The starting design is a 70-residue minibinder modelled against CcmA, a cell shape determination protein from Betaproteobacteria. Its first strand pairs with a target strand through backbone hydrogen bonds, while its second strand, a loop and its last helix add contacts nearby.

Target: MFGKKKTNHTPLVMSQEKFDTLIGRHAEIHGCLRLQESVRIDGKVIGNIEAPKDATISVVIGPNGEVQGDVFASRIIVAGKVSGNIHAFERVELMASALVQGDIKYASMAVEHGAKLLGLLLQVDASDAPTRSDRDAQDAIRKAQTAGSAG

Starting binder: GYMDYQVTIWNDPETGELILIFQDEKGNYFKIRSSGPLEPNAKTFSEKSTKLSEEEAKKLIKKGEKQFKQ

Backbone model:
Amino acid sequence: MFGKKKTNHTPLVMSQEKFDTLIGRHAEIHGCLRLQESVRIDGKVIGNIEAPKDATISVVIGPNGEVQGDVFASRIIVAGKVSGNIHAFERVELMASALVQGDIKYASMAVEHGAKLLGLLLQVDASDAPTRSDRDAQDAIRKAQTAGSAG
Amino acid sequence: GYMDYQVTIWNDPETGELILIFQDEKGNYFKIRSSGPLEPNAKTFSEKSTKLSEEEAKKLIKKGEKQFKQ
Repeated sequence: MFGKKKTNHTPLVMSQEKFDTLIGRHAEIHGCLRLQESVRIDGKVIGNIEAPKDATISVVIGPNGEVQGDVFASRIIVAGKVSGNIHAFERVELMASALVQGDIKYASMAVEHGAKLLGLLLQVDASDAPTRSDRDAQDAIRKAQTAGSAG
Repeated sequence: GYMDYQVTIWNDPETGELILIFQDEKGNYFKIRSSGPLEPNAKTFSEKSTKLSEEEAKKLIKKGEKQFKQ
């Protein structure tokens, strides 16, 4: 009966997005999850998880959660397992228990101690266009190269 | 495109440190060790990376890949 009362909690849904969709530990879902609100996944999803690019939707994969497929959302927090590619429109956080096999596209990212990743990191600007950040990253790498070659 | 990094992130079983191996656009390999959270971005790569030979990098990447195989 949890969540049954949530529709009566606030008479109108205004500018606040506080909805949590929970996929519990005993759930196994096959197919595409198309989101209109943030979700916490503690069970298994075999298929893609897709949020609209222009919505501020978070996908949280809990420590017991597992996703086999691609994840598309503004914010993606991983504490469980993802086998597939992560397409974050804004931010990715890999928590201590995270295990990711696949590529991650992000504007910003944090990796906690304990997390594991095998794949490509693709940092992009929020605007999709090449920017000064792209240039600064190259300059930073160049400086590291120069320092190393001096030895 | 934007900047791409081929990356392996894993944890050193001896020290417990987070290890990130990445490759720049010229094909050079680098390593970062961290005892705390890591934010993959240009500043972190510049300030905390150590250049690796290709041979060293491939050994470390292979070692990290073993943590994904049970």

The binder's first strand follows the target's leucine-rich stretch from L117 to V124, and its loop at positions 37 to 40 rests around target V111. Every structure and binding outcome here comes from prediction, and none from measurement.

## Step 1: L18V/D24H

Binder L18, in the second strand, rests against target V111 and H113, while D24 has no lasting target contact. With L18V/D24H, the modelled complex seems more loosely bound.

The variant cannot be placed reliably, so its contacts are unknown. The shorter valine may lose leucine's packing, though either substitution could be responsible.

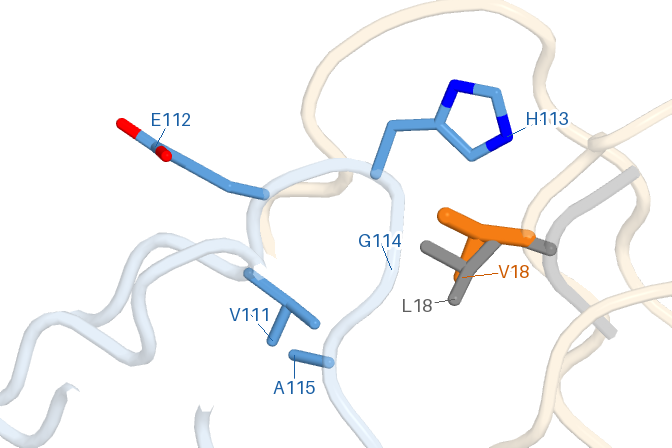
L18V near target V111 and H113, with the old side chain gray, the new one orange and target residues blue. The close-ups each come from a single predicted structure, whose polar contacts are dashed; some don't hold up in repeat predictions, and the text doesn't count them.

## Step 2: L38R

Binder L38, in the loop, shares a backbone hydrogen bond with target V111. Introduced into this binder, L38R is a predicted setback for binding.

No dependable pose emerges. Arginine has the same backbone groups, so its long, charged side chain may instead unsettle the loop that positions them.

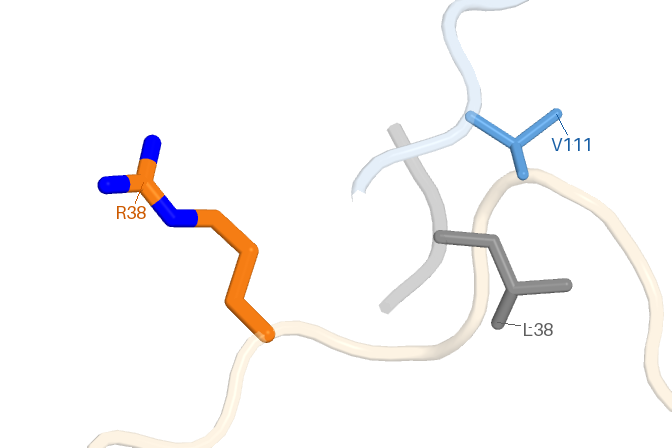
L38R beside target V111, with the variant overlaid on the earlier pose.

## Step 3: Y2K

Binder Y2 begins the first strand and leans on target V124. Prediction places Y2K about level with the running best, so it is not kept.

Lysine finds no regular partner on the target, which suggests that the tyrosine contact is dispensable.

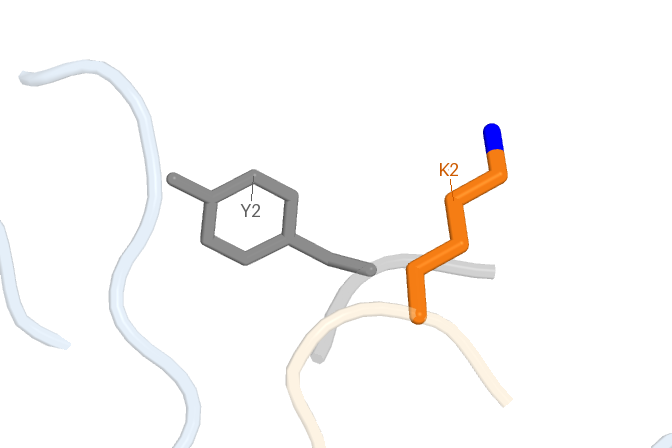
Y2K, with the old binder overlaid on the new pose and no target residue close enough to draw.

## Step 4: D24Y

D24Y puts an aromatic ring at a second-strand position that lacks a consistent target contact. The binder's predicted affinity holds steady.

Tyrosine reaches target Q138 and I141, but added contact need not mean added strength. The running best keeps D24.

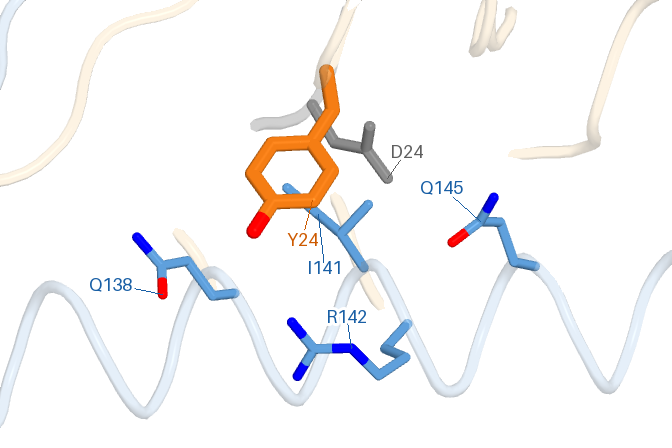
D24Y with target Q138, I141, R142 and Q145.

## Step 5: E25T

Binder E25 sits in a loop without engaging the target steadily. With E25T, the modelled complex seems about as tightly bound.

Threonine is equally unengaged, which probably explains the indifference. The substitution is set aside.

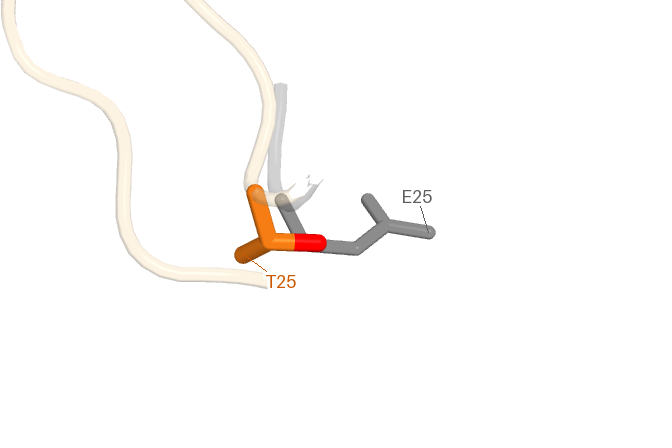
E25T, with the old binder overlaid on the new pose and no target residue within drawing range.

## Step 6: A42K

Binder A42, in the first helix, has no stable contact with the target. A42K is a neutral change for predicted binding and is not retained.

Lysine only grazes target Q123, apparently too lightly to matter.

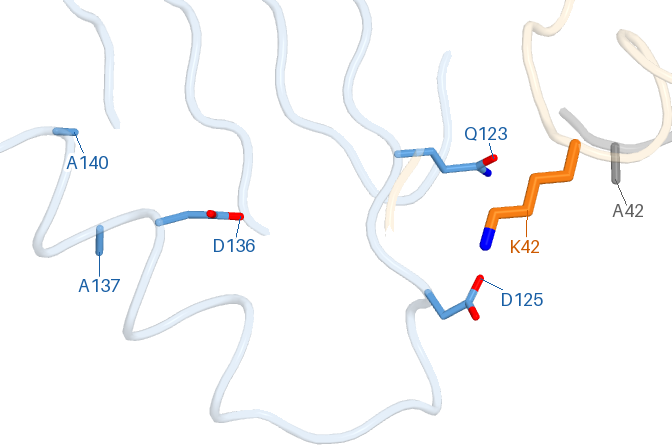
A42K with target Q123, D125 and D136.

## Step 7: F68T

Binder F68, in the last helix, lies across target L99, Q101, K116, L117 and L118. The calculation puts F68T roughly level with the running best.

Threonine keeps only the L99 contact, and the contacts do not explain why losing so much packing costs so little. F68 stays.

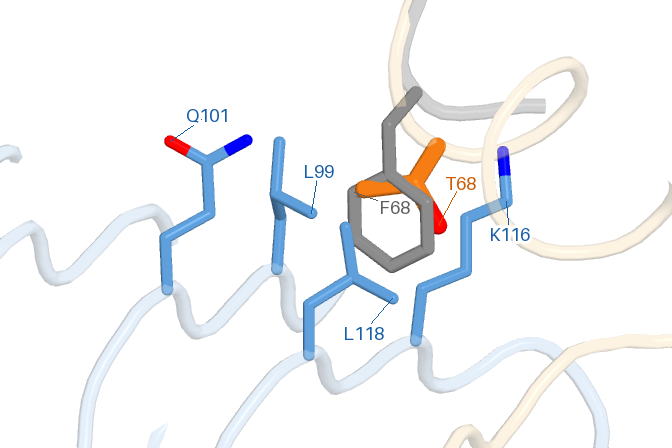
F68T with target L99, Q101, K116 and L118, the old binder overlaid on the new pose.

## Step 8: L18A/E25R

L18A/E25R trims the binder leucine that meets target V111 and H113, and reverses the charge of an unengaged loop residue. Predicted affinity falls, and the starting design remains the running best.

The pose is too uncertain to read. Both variants that shorten L18 fare worse, hinting that its bulk matters, but neither changes it alone.

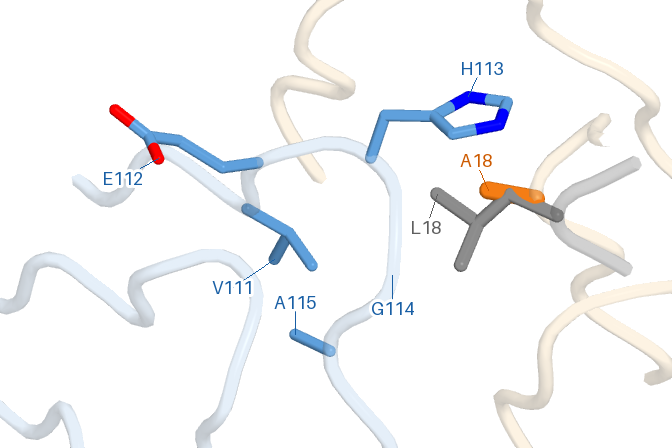
L18A beside the target segment from V111 to A115.

## Step 9: D4K

Binder D4, in the first strand, touches target L122. With D4K, the modelled complex seems far more tightly bound, and this becomes the running best.

Lysine lies against both L120 and L122 of the target. Its long hydrocarbon stem plausibly covers these leucines while holding its charge out toward water, whereas aspartate keeps its charge close to the greasy surface.

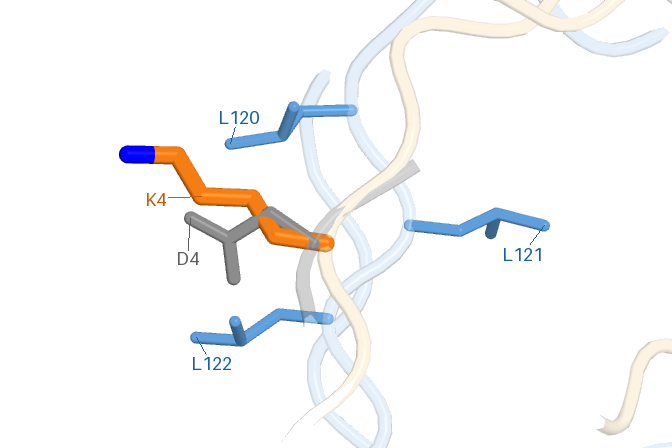
D4K with target L120, L121 and L122.

## Step 10: N11K/G16K

Binder N11, in the first strand, touches target G114 and hydrogen-bonds to the backbone of G114 and A115. In the second strand, the backbone of binder G16 bonds to target H113. N11K/G16K is a large predicted setback and is dropped.

K16 preserves its backbone bond, but K11 merely rests against target H113 and G114. Losing asparagine's hydrogen bonds is a likely cause, although replacing a flexible glycine could also strain the binder.

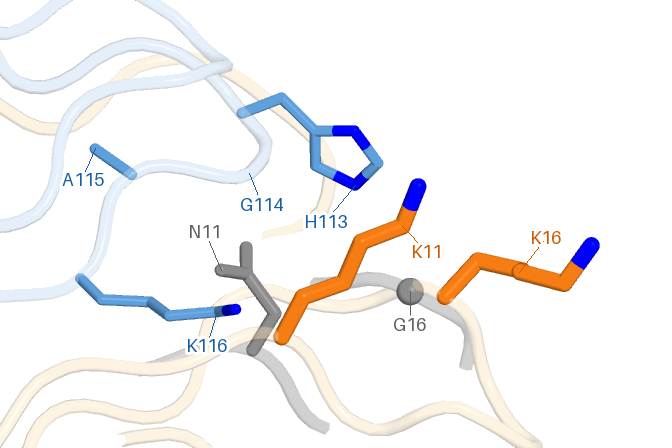
N11K/G16K with target H113, G114, A115 and K116.

## Step 11: Q6R

In the running best, Q6 of the binder's first strand touches target G119 and hydrogen-bonds to its backbone. Prediction ranks Q6R above the running best, so it is carried forward with D4K.

Arginine only brushes target G119 and L120, and binder M3 loses its packing against target Q123. These contacts do not account for the gain.

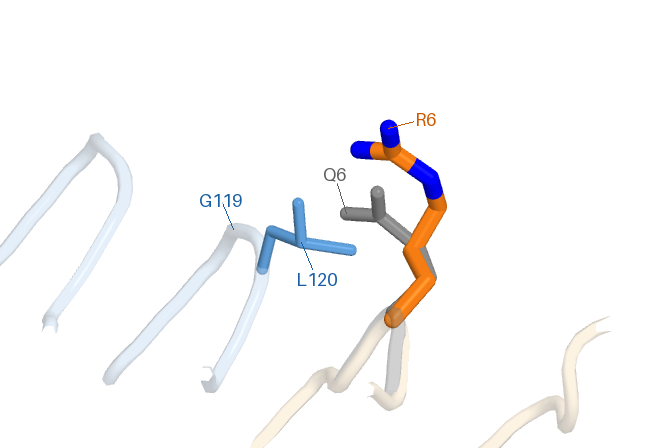
Q6R with target G119 and L120, the old binder overlaid on the new pose.

## Step 12: A42E/E65K

A42E/E65K alters both binder helices, where A42 now skims target Q123 and E65 skims target L118. Predicted affinity rises, and both substitutions join the running best.

E42 still hardly reaches Q123, while K65 settles against L118. Another lysine stem on a leucine is a plausible explanation, but neither substitution is tested alone, so the credit stays with the pair.

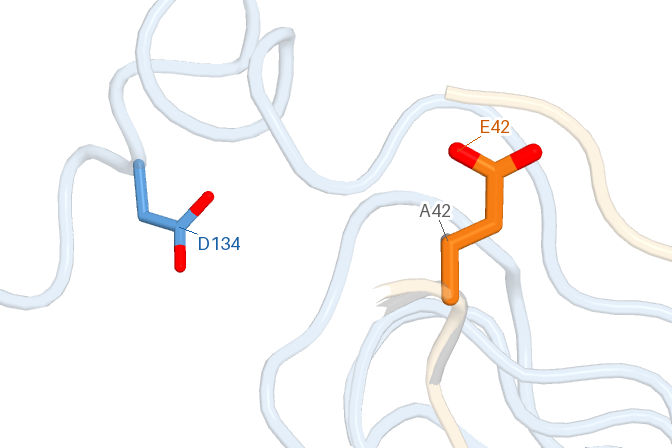
A42E with target D134.

## Step 13: V7K

Binder V7, midway along the first strand, nestles against target L117 and L121 and shares a backbone hydrogen bond with G119. With V7K, the modelled complex seems far more loosely bound, so valine stays.

Lysine retains only the L121 contact. This position probably faces into a hydrophobic part of the interface, where a charge is hard to accommodate without disturbing the strand pairing.

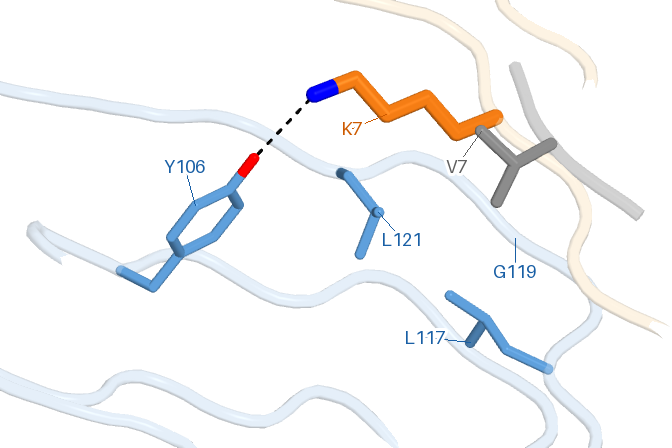
V7K with target Y106, L117, G119 and L121.

## Step 14: R6L

Binder R6 now lies against target L120. R6L is a major setback for predicted binding, and arginine remains.

Leucine touches L120 too, so the contacts leave the loss unexplained. With arginine also outperforming glutamine, its length or positive charge may matter. A leucine on the target does not automatically call for one on the binder.

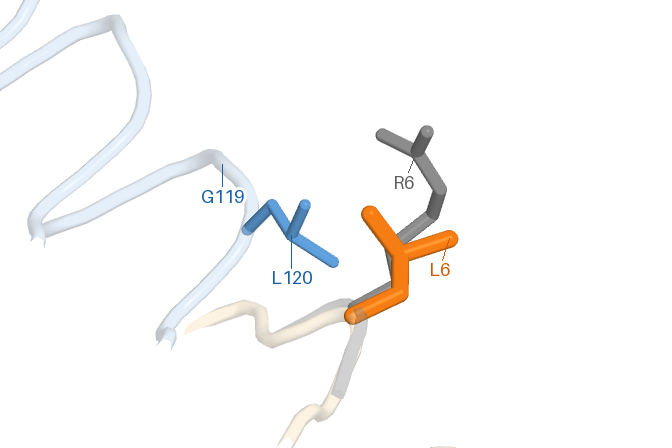
R6L with target G119 and L120.

## Step 15: Y5G/I9L

In the binder's first strand, Y5 pairs backbone to backbone with target L121. I9 does likewise with L117 and also presses against V111 and L117. The calculation places Y5G/I9L about level with the running best, which stays unchanged.

All these contacts survive. The likely reason is that position 5 works through its backbone, while leucine supplies much the same hydrophobic bulk as isoleucine.

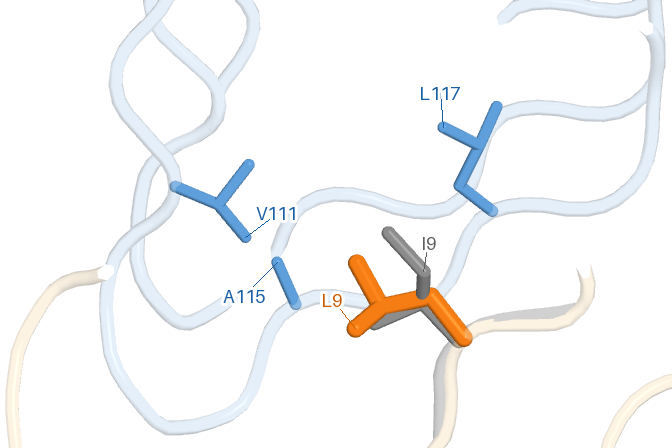
I9L with target V111, A115 and L117.

## Step 16: P40S

P40S replaces a binder loop proline that touches target M109, V111 and L121 and hydrogen-bonds through its backbone to Y106. Predicted affinity holds steady, and proline is retained.

Serine keeps that bond, adds another to Y106, pairs with the M109 backbone and rests against both residues. Binder E39 also gains a salt bridge to target R91. These gains may simply offset the lost packing against V111 and L121.

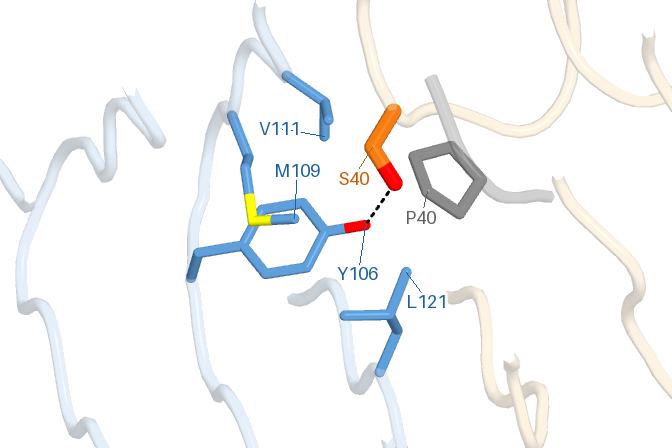
P40S with target Y106, M109, V111 and L121.

## The best design and what the target favors

The overall best carries D4K/Q6R/A42E/E65K. It is predicted to bind far better than the start, with a confidently modelled interface.

Final binder: GYMKYRVTIWNDPETGELILIFQDEKGNYFKIRSSGPLEPNEKTFSEKSTKLSEEEAKKLIKKGKKQFKQ

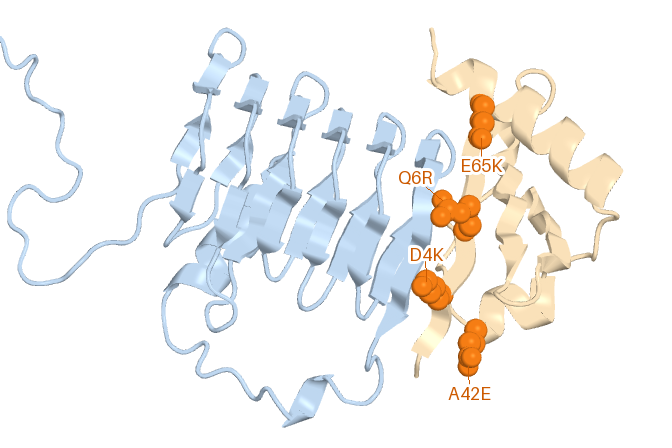
The final complex, with the target pale blue, the binder pale orange and the side chains of D4K/Q6R/A42E/E65K as orange spheres.

The predictions favor a binder strand whose backbone pairs along target L117 to D125, with hydrophobic side chains at positions 7 and 9: valine at 7, and isoleucine or apparently leucine at 9. Long, positively charged side chains do best beside target L120 and L122, with lysine at 4 and arginine at 6. E42 and K65 are favored as a pair.

Around target V111 to A115, the predictions favor keeping binder L38, and also N11, G16 and L18, though the evidence for those three comes from paired substitutions. Positions 2, 5, 40 and 68 tolerate the replacements tried. The changes to avoid are lysine at 7, leucine at 6, arginine at 38, the N11K/G16K pair and, probably, a smaller side chain at 18.